# Reading a nanobody interface with a DUF6881 protein

The target, a DUF6881 domain-containing protein from Jatrophihabitans sp. GAS493: MPIVPVHFIAHWHHDDPNDPIRIYEEVGDDRTELRKVEEFRDGTLARADSINDGPTSLTWEPMPDIVEIEDQPDFSVELISAEQFEATWTQASDPVL

The starting nanobody: QVQLQESGGGLVQAGDSLRLSCAASGRTESLSFIGWFRQAPGKEREFVAGIGWRSGRPHYADFVKGRFTISRDNVKNTVYLQMNSLKPEDTAVYYCAASRSYFFVDSPSRYQYWGQGTQVTVSS

Computed backbone of the complex, before any changes:
């Protein structure tokens, strides 16, 4: 069976309005970042995939695993379903062209 | 594509100050973090300080101990590293680097764009 993408939220604990407070991730089985949604304290969402970016974009390097992300100061990680990710993805506006 | 250009390095005496600059150009709006790293001869590249590209929120390596200050000029897309109370141990090539991620900002493997480096030499 092909391995399906993993979905999670990296919760970033800070009080700055100009950095995201939640980073929703869709990561492939090779650790490639496939899609991302950034959520800001005021509730705005910015999203990116391999074709469309704007104020946010995907990285080229393999993503760290979840345990590594959780070891960083001010981060915690919550696994989510593909359905939960897709709902947030759809809610987010397309990147400004 | 993002290009980074460092400046401000040089030869100084222990106790002196230097201000390094990193000018960013190209598609800079999608950057997440700018970091300064240094590499002394025979040593691995190590994180010095970094700053959130949008927020201006600084992050410092422990060895800095308040001697260095990082800042950003949003109009000029330039990041500065003010280095005070310099010690001979600070002698290194200093590199500016940029990342599209907020994760592992103290790890050089997480930075996609690098400047050419600027030499800082502190004599006793």

The site on the target includes a largely hydrophobic patch formed by Ala10, Ile23, Met63, Ile69 and Phe75. It also takes in Trp12, an acidic loop carrying Asp16 and Asp19, and a long loop running from Asp53 to Pro64. The nanobody's CDR3 covers the patch and much of the long loop, CDR2 meets the acidic loop, and CDR1 reaches Asp53.

Residues are numbered sequentially along each chain, without an antibody numbering scheme. Every structure here, and every gain, loss or tie, is computed rather than measured. Each step starts from the running best, initially the starting nanobody.

## The hydrophobic patch and the long loop

With tryptophan in place of Phe103 in CDR3, predicted affinity holds steady. Both rings rest on the target's hydrophobic patch. Tryptophan trades contact with Gln72 for Pro64, and the binder's Tyr102 gains hydrogen bonds to target Lys36 and Glu38. The patch seems to accept a larger ring without rewarding it, and phenylalanine stays.

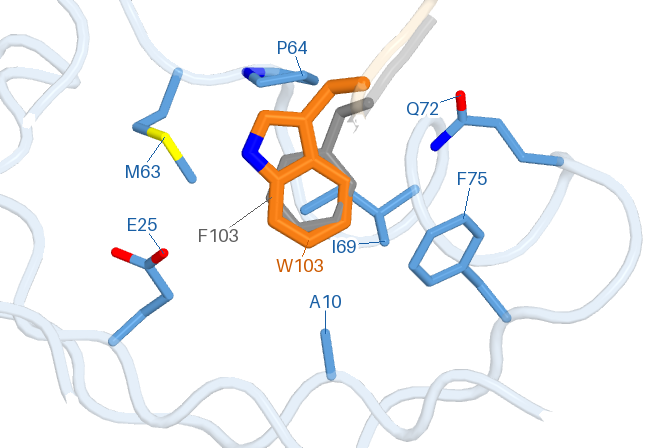
Tryptophan (orange, new) in place of Phe103 (gray, old), with target residues in blue, including Met63, Ile69 and Phe75. Only one of the repeated predictions is pictured each time, with dashes for its possible hydrogen bonds; the text counts only contacts that most of the models share.

Histidine in place of Arg27 in CDR1 matches the running best in predicted binding. The salt bridge to the target's Asp53 disappears, and histidine finds no lasting partner. The nanobody also sits differently, so the tie says little about that bridge alone. Arginine is kept.

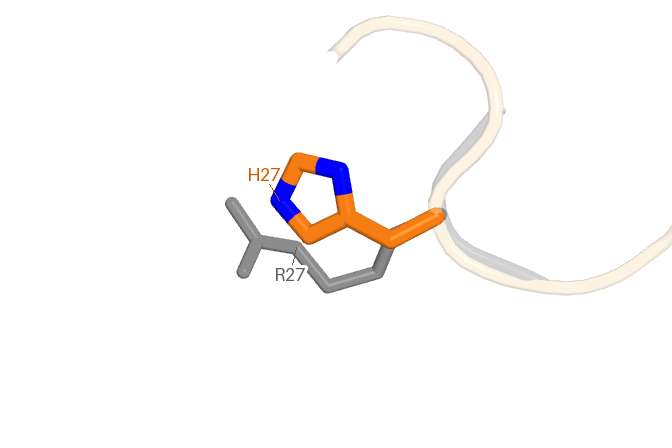
Histidine in place of Arg27, with the old binder laid onto the new pose and no target residue near enough to draw.

Modelled with leucine in place of Arg54 in CDR2 and tyrosine in place of Arg100 in CDR3, the nanobody appears to be a weaker binder. Arg54 ordinarily pairs with target Glu38 and hydrogen-bonds to the Pro55 backbone, while Arg100 bonds to target Ser57 and the Leu58 backbone. The variant cannot be placed reliably, and this step cannot divide the blame. Neither change is retained.

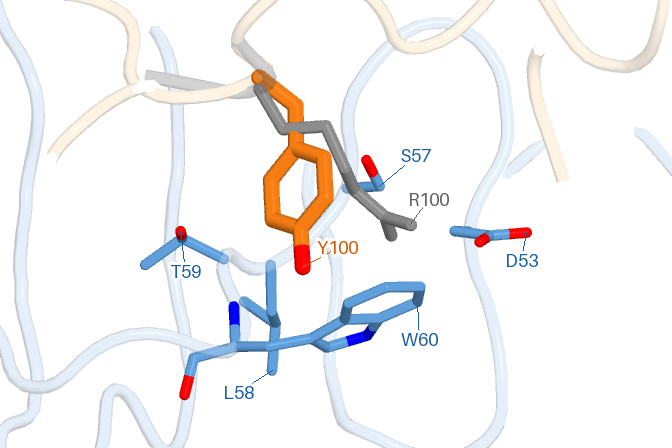
Tyrosine in place of Arg100, laid onto the earlier pose beside target Ser57, Leu58 and Trp60.

The variant with aspartate in place of Glu29 in CDR1 is predicted to bind as well as the running best. Glutamate only grazes the target's Gly54 and Pro55, and aspartate, in a different pose, just brushes Pro73. Neither acid seems to contribute much, and the change is dropped.

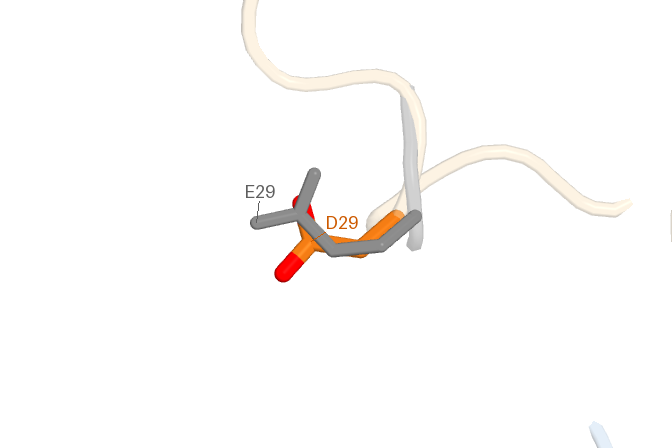
Aspartate in place of Glu29, with the old binder laid onto the new pose and no target residue within drawing range.

With glycine in place of Arg110 in CDR3, computed affinity goes down. Arginine hydrogen-bonds to the backbone of target Pro62 and lies against Pro64. Glycine has no side chain for either job and may also loosen the loop, though the variant's position is too uncertain to show this. Arg110 remains.

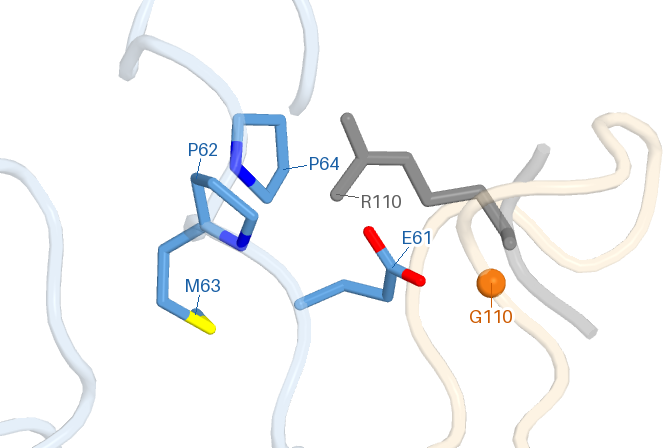
Glycine in place of Arg110, near target Glu61, Pro62, Met63 and Pro64.

Leucine in place of Arg54, now alone, underperforms the running best in the prediction. No dependable pose emerges, but leucine cannot supply arginine's salt bridge to target Glu38 or its hydrogen bond to Pro55. Losing that polar chemistry is a plausible cause, and leucine is set aside.

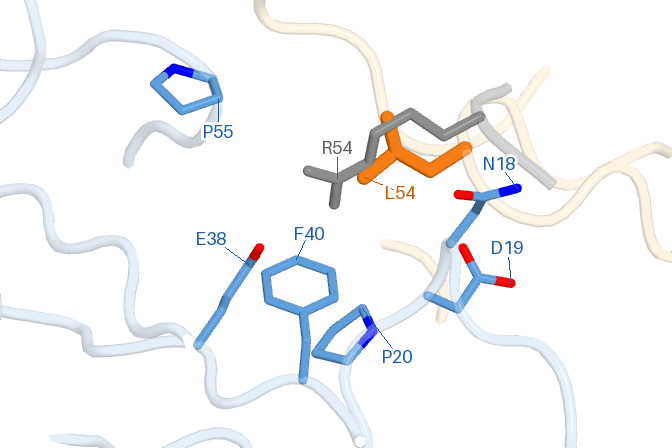
Leucine in place of Arg54, laid onto the earlier pose near target Glu38, Phe40 and Pro55.

Modelled with only tyrosine in place of Arg100, the nanobody again looks weaker. Its placement is unresolved, so we can only infer that the bulky phenol is a poor substitute for arginine beside target Ser57 and Leu58. Each half of the earlier pair is thus unfavorable by itself, and the starting design remains the running best.

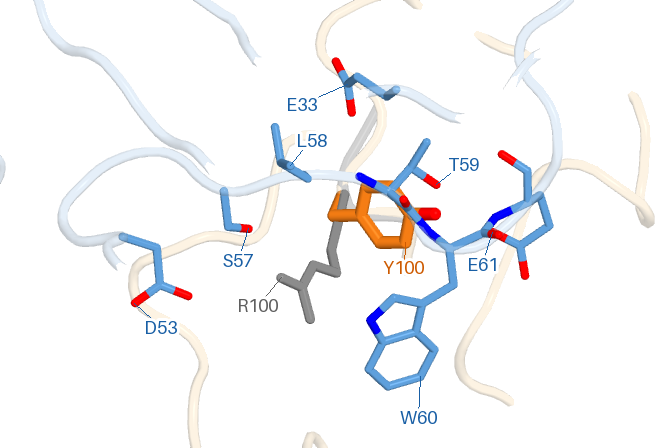
Tyrosine in place of Arg100, laid onto the earlier pose along target Ser57 to Glu61.

## Around Trp12, the helix and Ser57

The variant with phenylalanine in place of both Glu29 in CDR1 and Gly52 in CDR2 is predicted to be a far better binder than the running best. Phe29 settles against the target's Gly54 and Pro55, which glutamate hardly reaches. Phe52 meets target Trp12, where glycine has no steady contact. Both rings probably bury surface that was going unused, although their separate contributions are unknown. Both are carried forward.

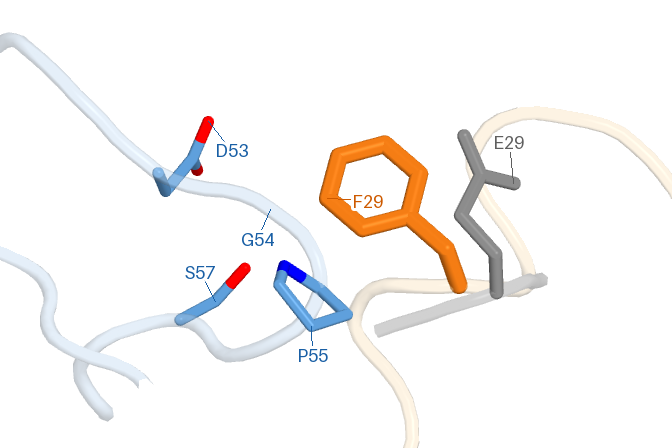
Phenylalanine in place of Glu29, beside target Asp53, Gly54, Pro55 and Ser57.

With leucine in place of Phe104 in CDR3, predicted affinity goes up. Leucine keeps the contacts with target Pro64, Gln72 and the helix residue Glu68, along with the backbone hydrogen bond to Gln72. It loses the ring's contact with Ile69, and the binder's Gln112 leaves target Trp60. These losses do not explain the gain, though a smaller side chain may fit more easily. Leu104 joins the running best.

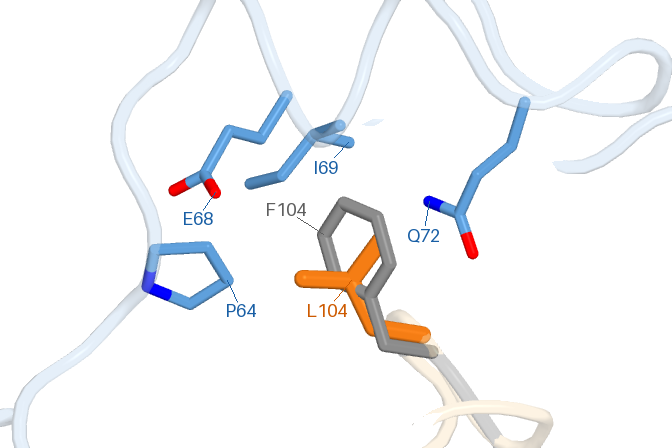
Leucine in place of Phe104, among target Pro64, Glu68, Ile69 and Gln72.

Histidine in place of Arg100 outperforms the running best in computed binding. Arginine at this stage bonds to the target's Leu58 backbone and lies on Thr59 and Trp60. Histidine instead rests on Ser57 and makes a backbone hydrogen bond to Lys36. Elsewhere, binder Ser30, Ser55 and Phe103 gain contact with target Thr56, Asp16 and Glu25 respectively, while Phe103 leaves Pro64.

The compact ring may let the loops settle in a way tyrosine does not, although tyrosine's result comes from a different background. His100 is carried forward.

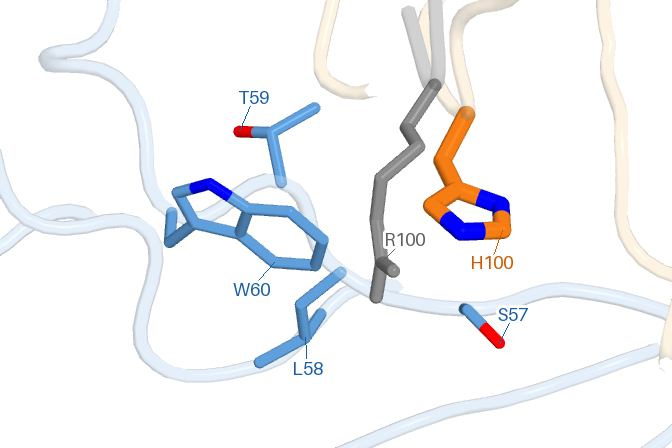
Histidine in place of Arg100, beside target Ser57, Leu58, Thr59 and Trp60.

## The acidic loop and the edges of the site

Modelled with glutamate in place of Arg57 in CDR2, the nanobody seems to bind more weakly. Arginine lies against the target's His14 and Asp16 and forms a salt bridge with Asp19. Glutamate gives these up and brings a negative charge close to Asp16, which probably repels it. A new contact between binder Leu104 and target Ile69 does not make up the difference, and Arg57 stays.

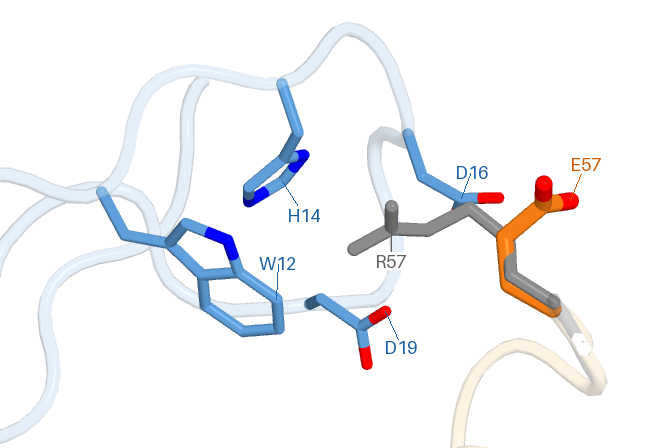
Glutamate in place of Arg57, near target Trp12, His14, Asp16 and Asp19.

The variant with lysine in place of Arg110 is expected to be as good a binder as the running best. Lysine preserves the hydrogen bond to the target's Pro62 backbone but loses touch with Pro64, suggesting that this packing is dispensable. With no gain, arginine is retained.

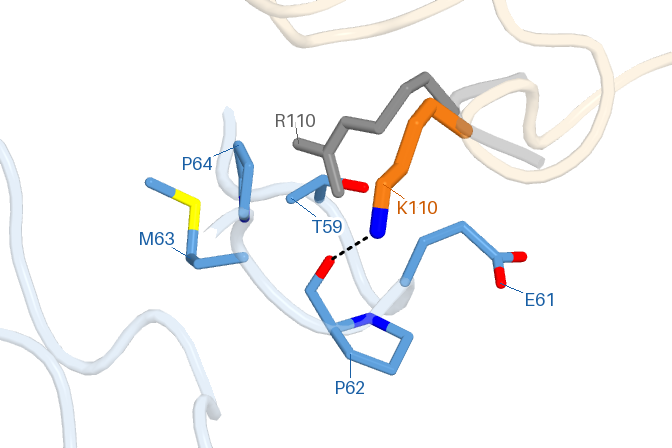
Lysine in place of Arg110, near target Glu61, Pro62 and Pro64.

With aspartate in place of Leu104, modelled affinity falls. The backbone hydrogen bond to target Gln72 survives, as does contact with Pro64, which binder Phe103 now also touches. However, packing against the target's Glu68 and Gln72 is lost, and the new carboxylate sits near that of Glu68. Repulsion and lost packing could both contribute. Leucine stays.

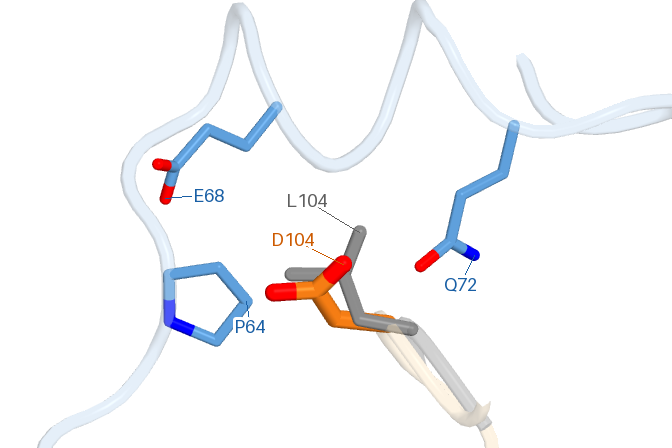
Aspartate in place of Leu104, beside target Pro64, Glu68 and Gln72.

Tyrosine in place of Phe29 ties with the running best in the prediction. Either ring lies on the target's Gly54, where the absence of a side chain leaves the backbone accessible. The added hydroxyl finds no evident partner, and phenylalanine is kept.

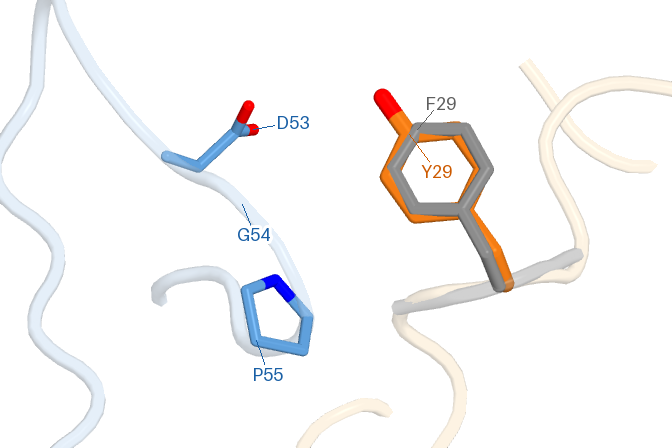
Tyrosine in place of Phe29, beside target Asp53, Gly54 and Pro55.

Modelled with proline in place of Ser32 in CDR1 and lysine in place of Arg54, the nanobody appears far weaker. Proline loses serine's faint contact with target Glu38. Arg54, which by now bonds to the target's Asn18 backbone and rests on Phe40, gives way to a lysine bonded to the Pro55 backbone.

CDR3 is affected too. His100 loses its bond to target Lys36, swaps packing on Ser57 for a hydrogen bond and moves onto Thr59 and Trp60, while Phe103 leaves target Glu25. Either proline's rigid backbone or lysine's different reach could drive this rearrangement. Both changes are discarded.

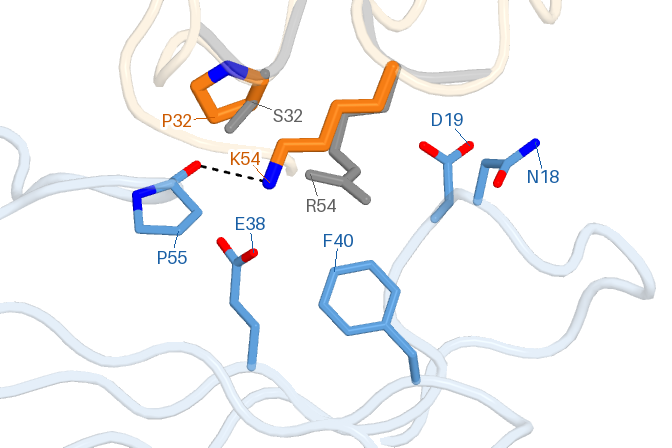
Lysine in place of Arg54 and proline in place of Ser32, with target Asn18, Glu38, Phe40 and Pro55.

The variant with glutamine in place of Arg110 is predicted to bind about as well as the running best. Neutral glutamine keeps both the bond to the target's Pro62 backbone and the contact with Pro64. Taken with glycine and lysine, this suggests that a side chain able to donate that bond matters more than charge. The running best is unchanged.

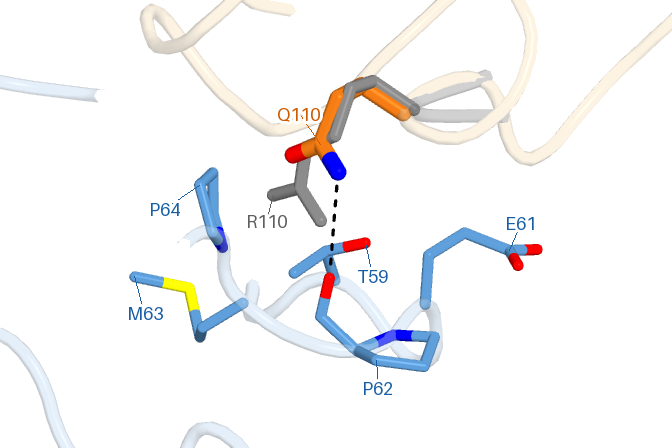
Glutamine in place of Arg110, near target Pro62, Met63 and Pro64.

## The surfaces around Phe75 and Asp19

With lysine in place of Phe103 and phenylalanine in place of Tyr113, both in CDR3, predicted affinity drops sharply. Lysine forms a salt bridge with target Glu25 and still touches Ile69 and Phe75, but loses Ala10, Ile23 and Met63. Phe113 rests on target Trp60 just as tyrosine does. Poorer coverage of the hydrophobic patch is the likelier cause, but neither change is tested alone. Neither is kept.

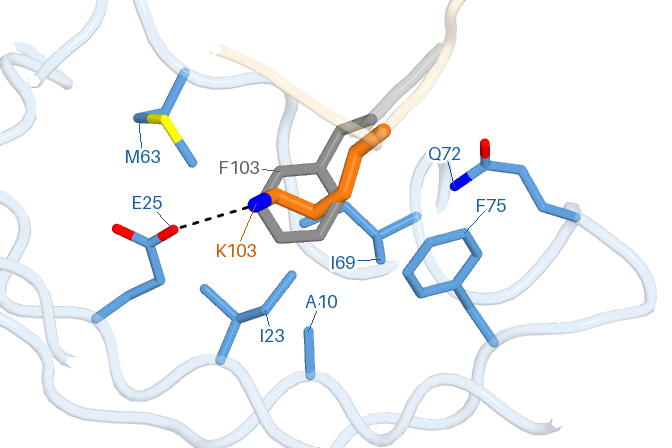
Lysine in place of Phe103, among target Ile23, Glu25, Met63, Ile69 and Phe75.

Arginine in place of Ser55 in CDR2 falls far short of the running best in computed binding. Serine fits against the target's Asp16 and Asn18 and hydrogen-bonds to Asp19. Arginine keeps the packing and pairs with Asp16, but Asp19 loses both that hydrogen bond and its salt bridge with binder Arg57. The binder's Arg54 also regains target Glu38 and Pro55. The new salt bridges apparently cannot repay the disruption around Asp19, so serine stays.

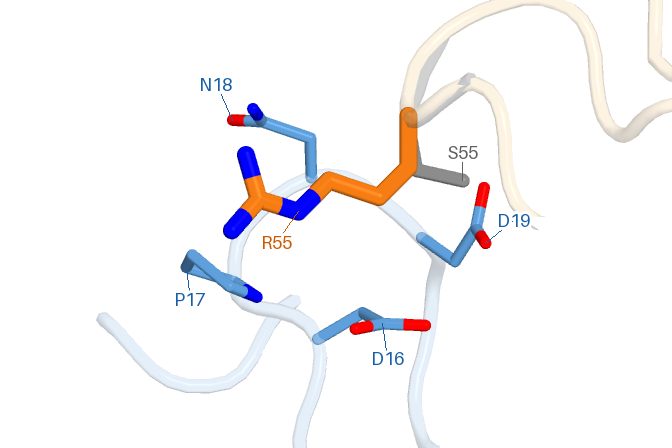
Arginine in place of Ser55, beside target Asp16, Pro17, Asn18 and Asp19.

Modelled with tyrosine in place of Ser55, the nanobody looks a much weaker binder. The ring lies on target Asp16 and Pro17, giving up serine's contacts with Asn18 and Asp19. Binder Arg57 leaves His14 and shifts its salt bridge from Asp19 to Asp16. New links from binder Tyr102 to target Asp19 and from Arg54 to target Glu38 do not compensate. Two chemically different large residues fare alike here, which points to size as the problem. Serine is retained.

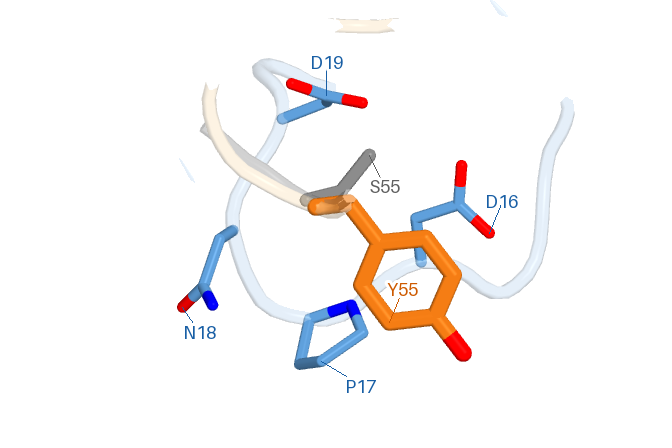
Tyrosine in place of Ser55, beside target Asp16, Pro17, Asn18 and Asp19.

## The whole interface

The best design overall has phenylalanine in place of Glu29 and Gly52, histidine in place of Arg100, and leucine in place of Phe104. It is predicted to bind far better than the starting nanobody, and its interface is modelled with confidence.

Its sequence: QVQLQESGGGLVQAGDSLRLSCAASGRTFSLSFIGWFRQAPGKEREFVAGIFWRSGRPHYADFVKGRFTISRDNVKNTVYLQMNSLKPEDTAVYYCAASHSYFLVDSPSRYQYWGQGTQVTVSS

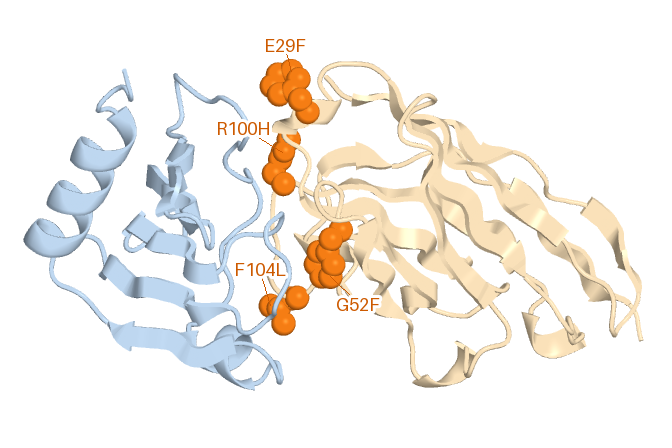
The final complex, with the target in pale blue, the binder in pale orange and the side chains that differ from the start as orange spheres.

In CDR3, the predictions favor an aromatic ring at binder position 103 to cover the target's hydrophobic patch, with leucine beside it at 104. Histidine is preferred at 100, and position 110 accepts arginine, lysine or glutamine, each of which reaches the target's Pro62 backbone. In the other loops, aromatic rings at 29 and 52 are favored as a pair, facing target Gly54 and Trp12. Along the acidic loop, the preferred arrangement is a small serine at 55 between arginines at 54 and 57, with Ser55 and Arg57 both engaging target Asp19.

The predictions disfavor acids at binder positions 57 and 104, where they face the target's own acids, as well as bulk at 55, leucine at 54, tyrosine at 100 and glycine at 110. They also caution against adding positive charge simply because the target is acidic: the variants with new salt bridges at 55 and 103 give up existing contacts and are predicted to bind far more weakly.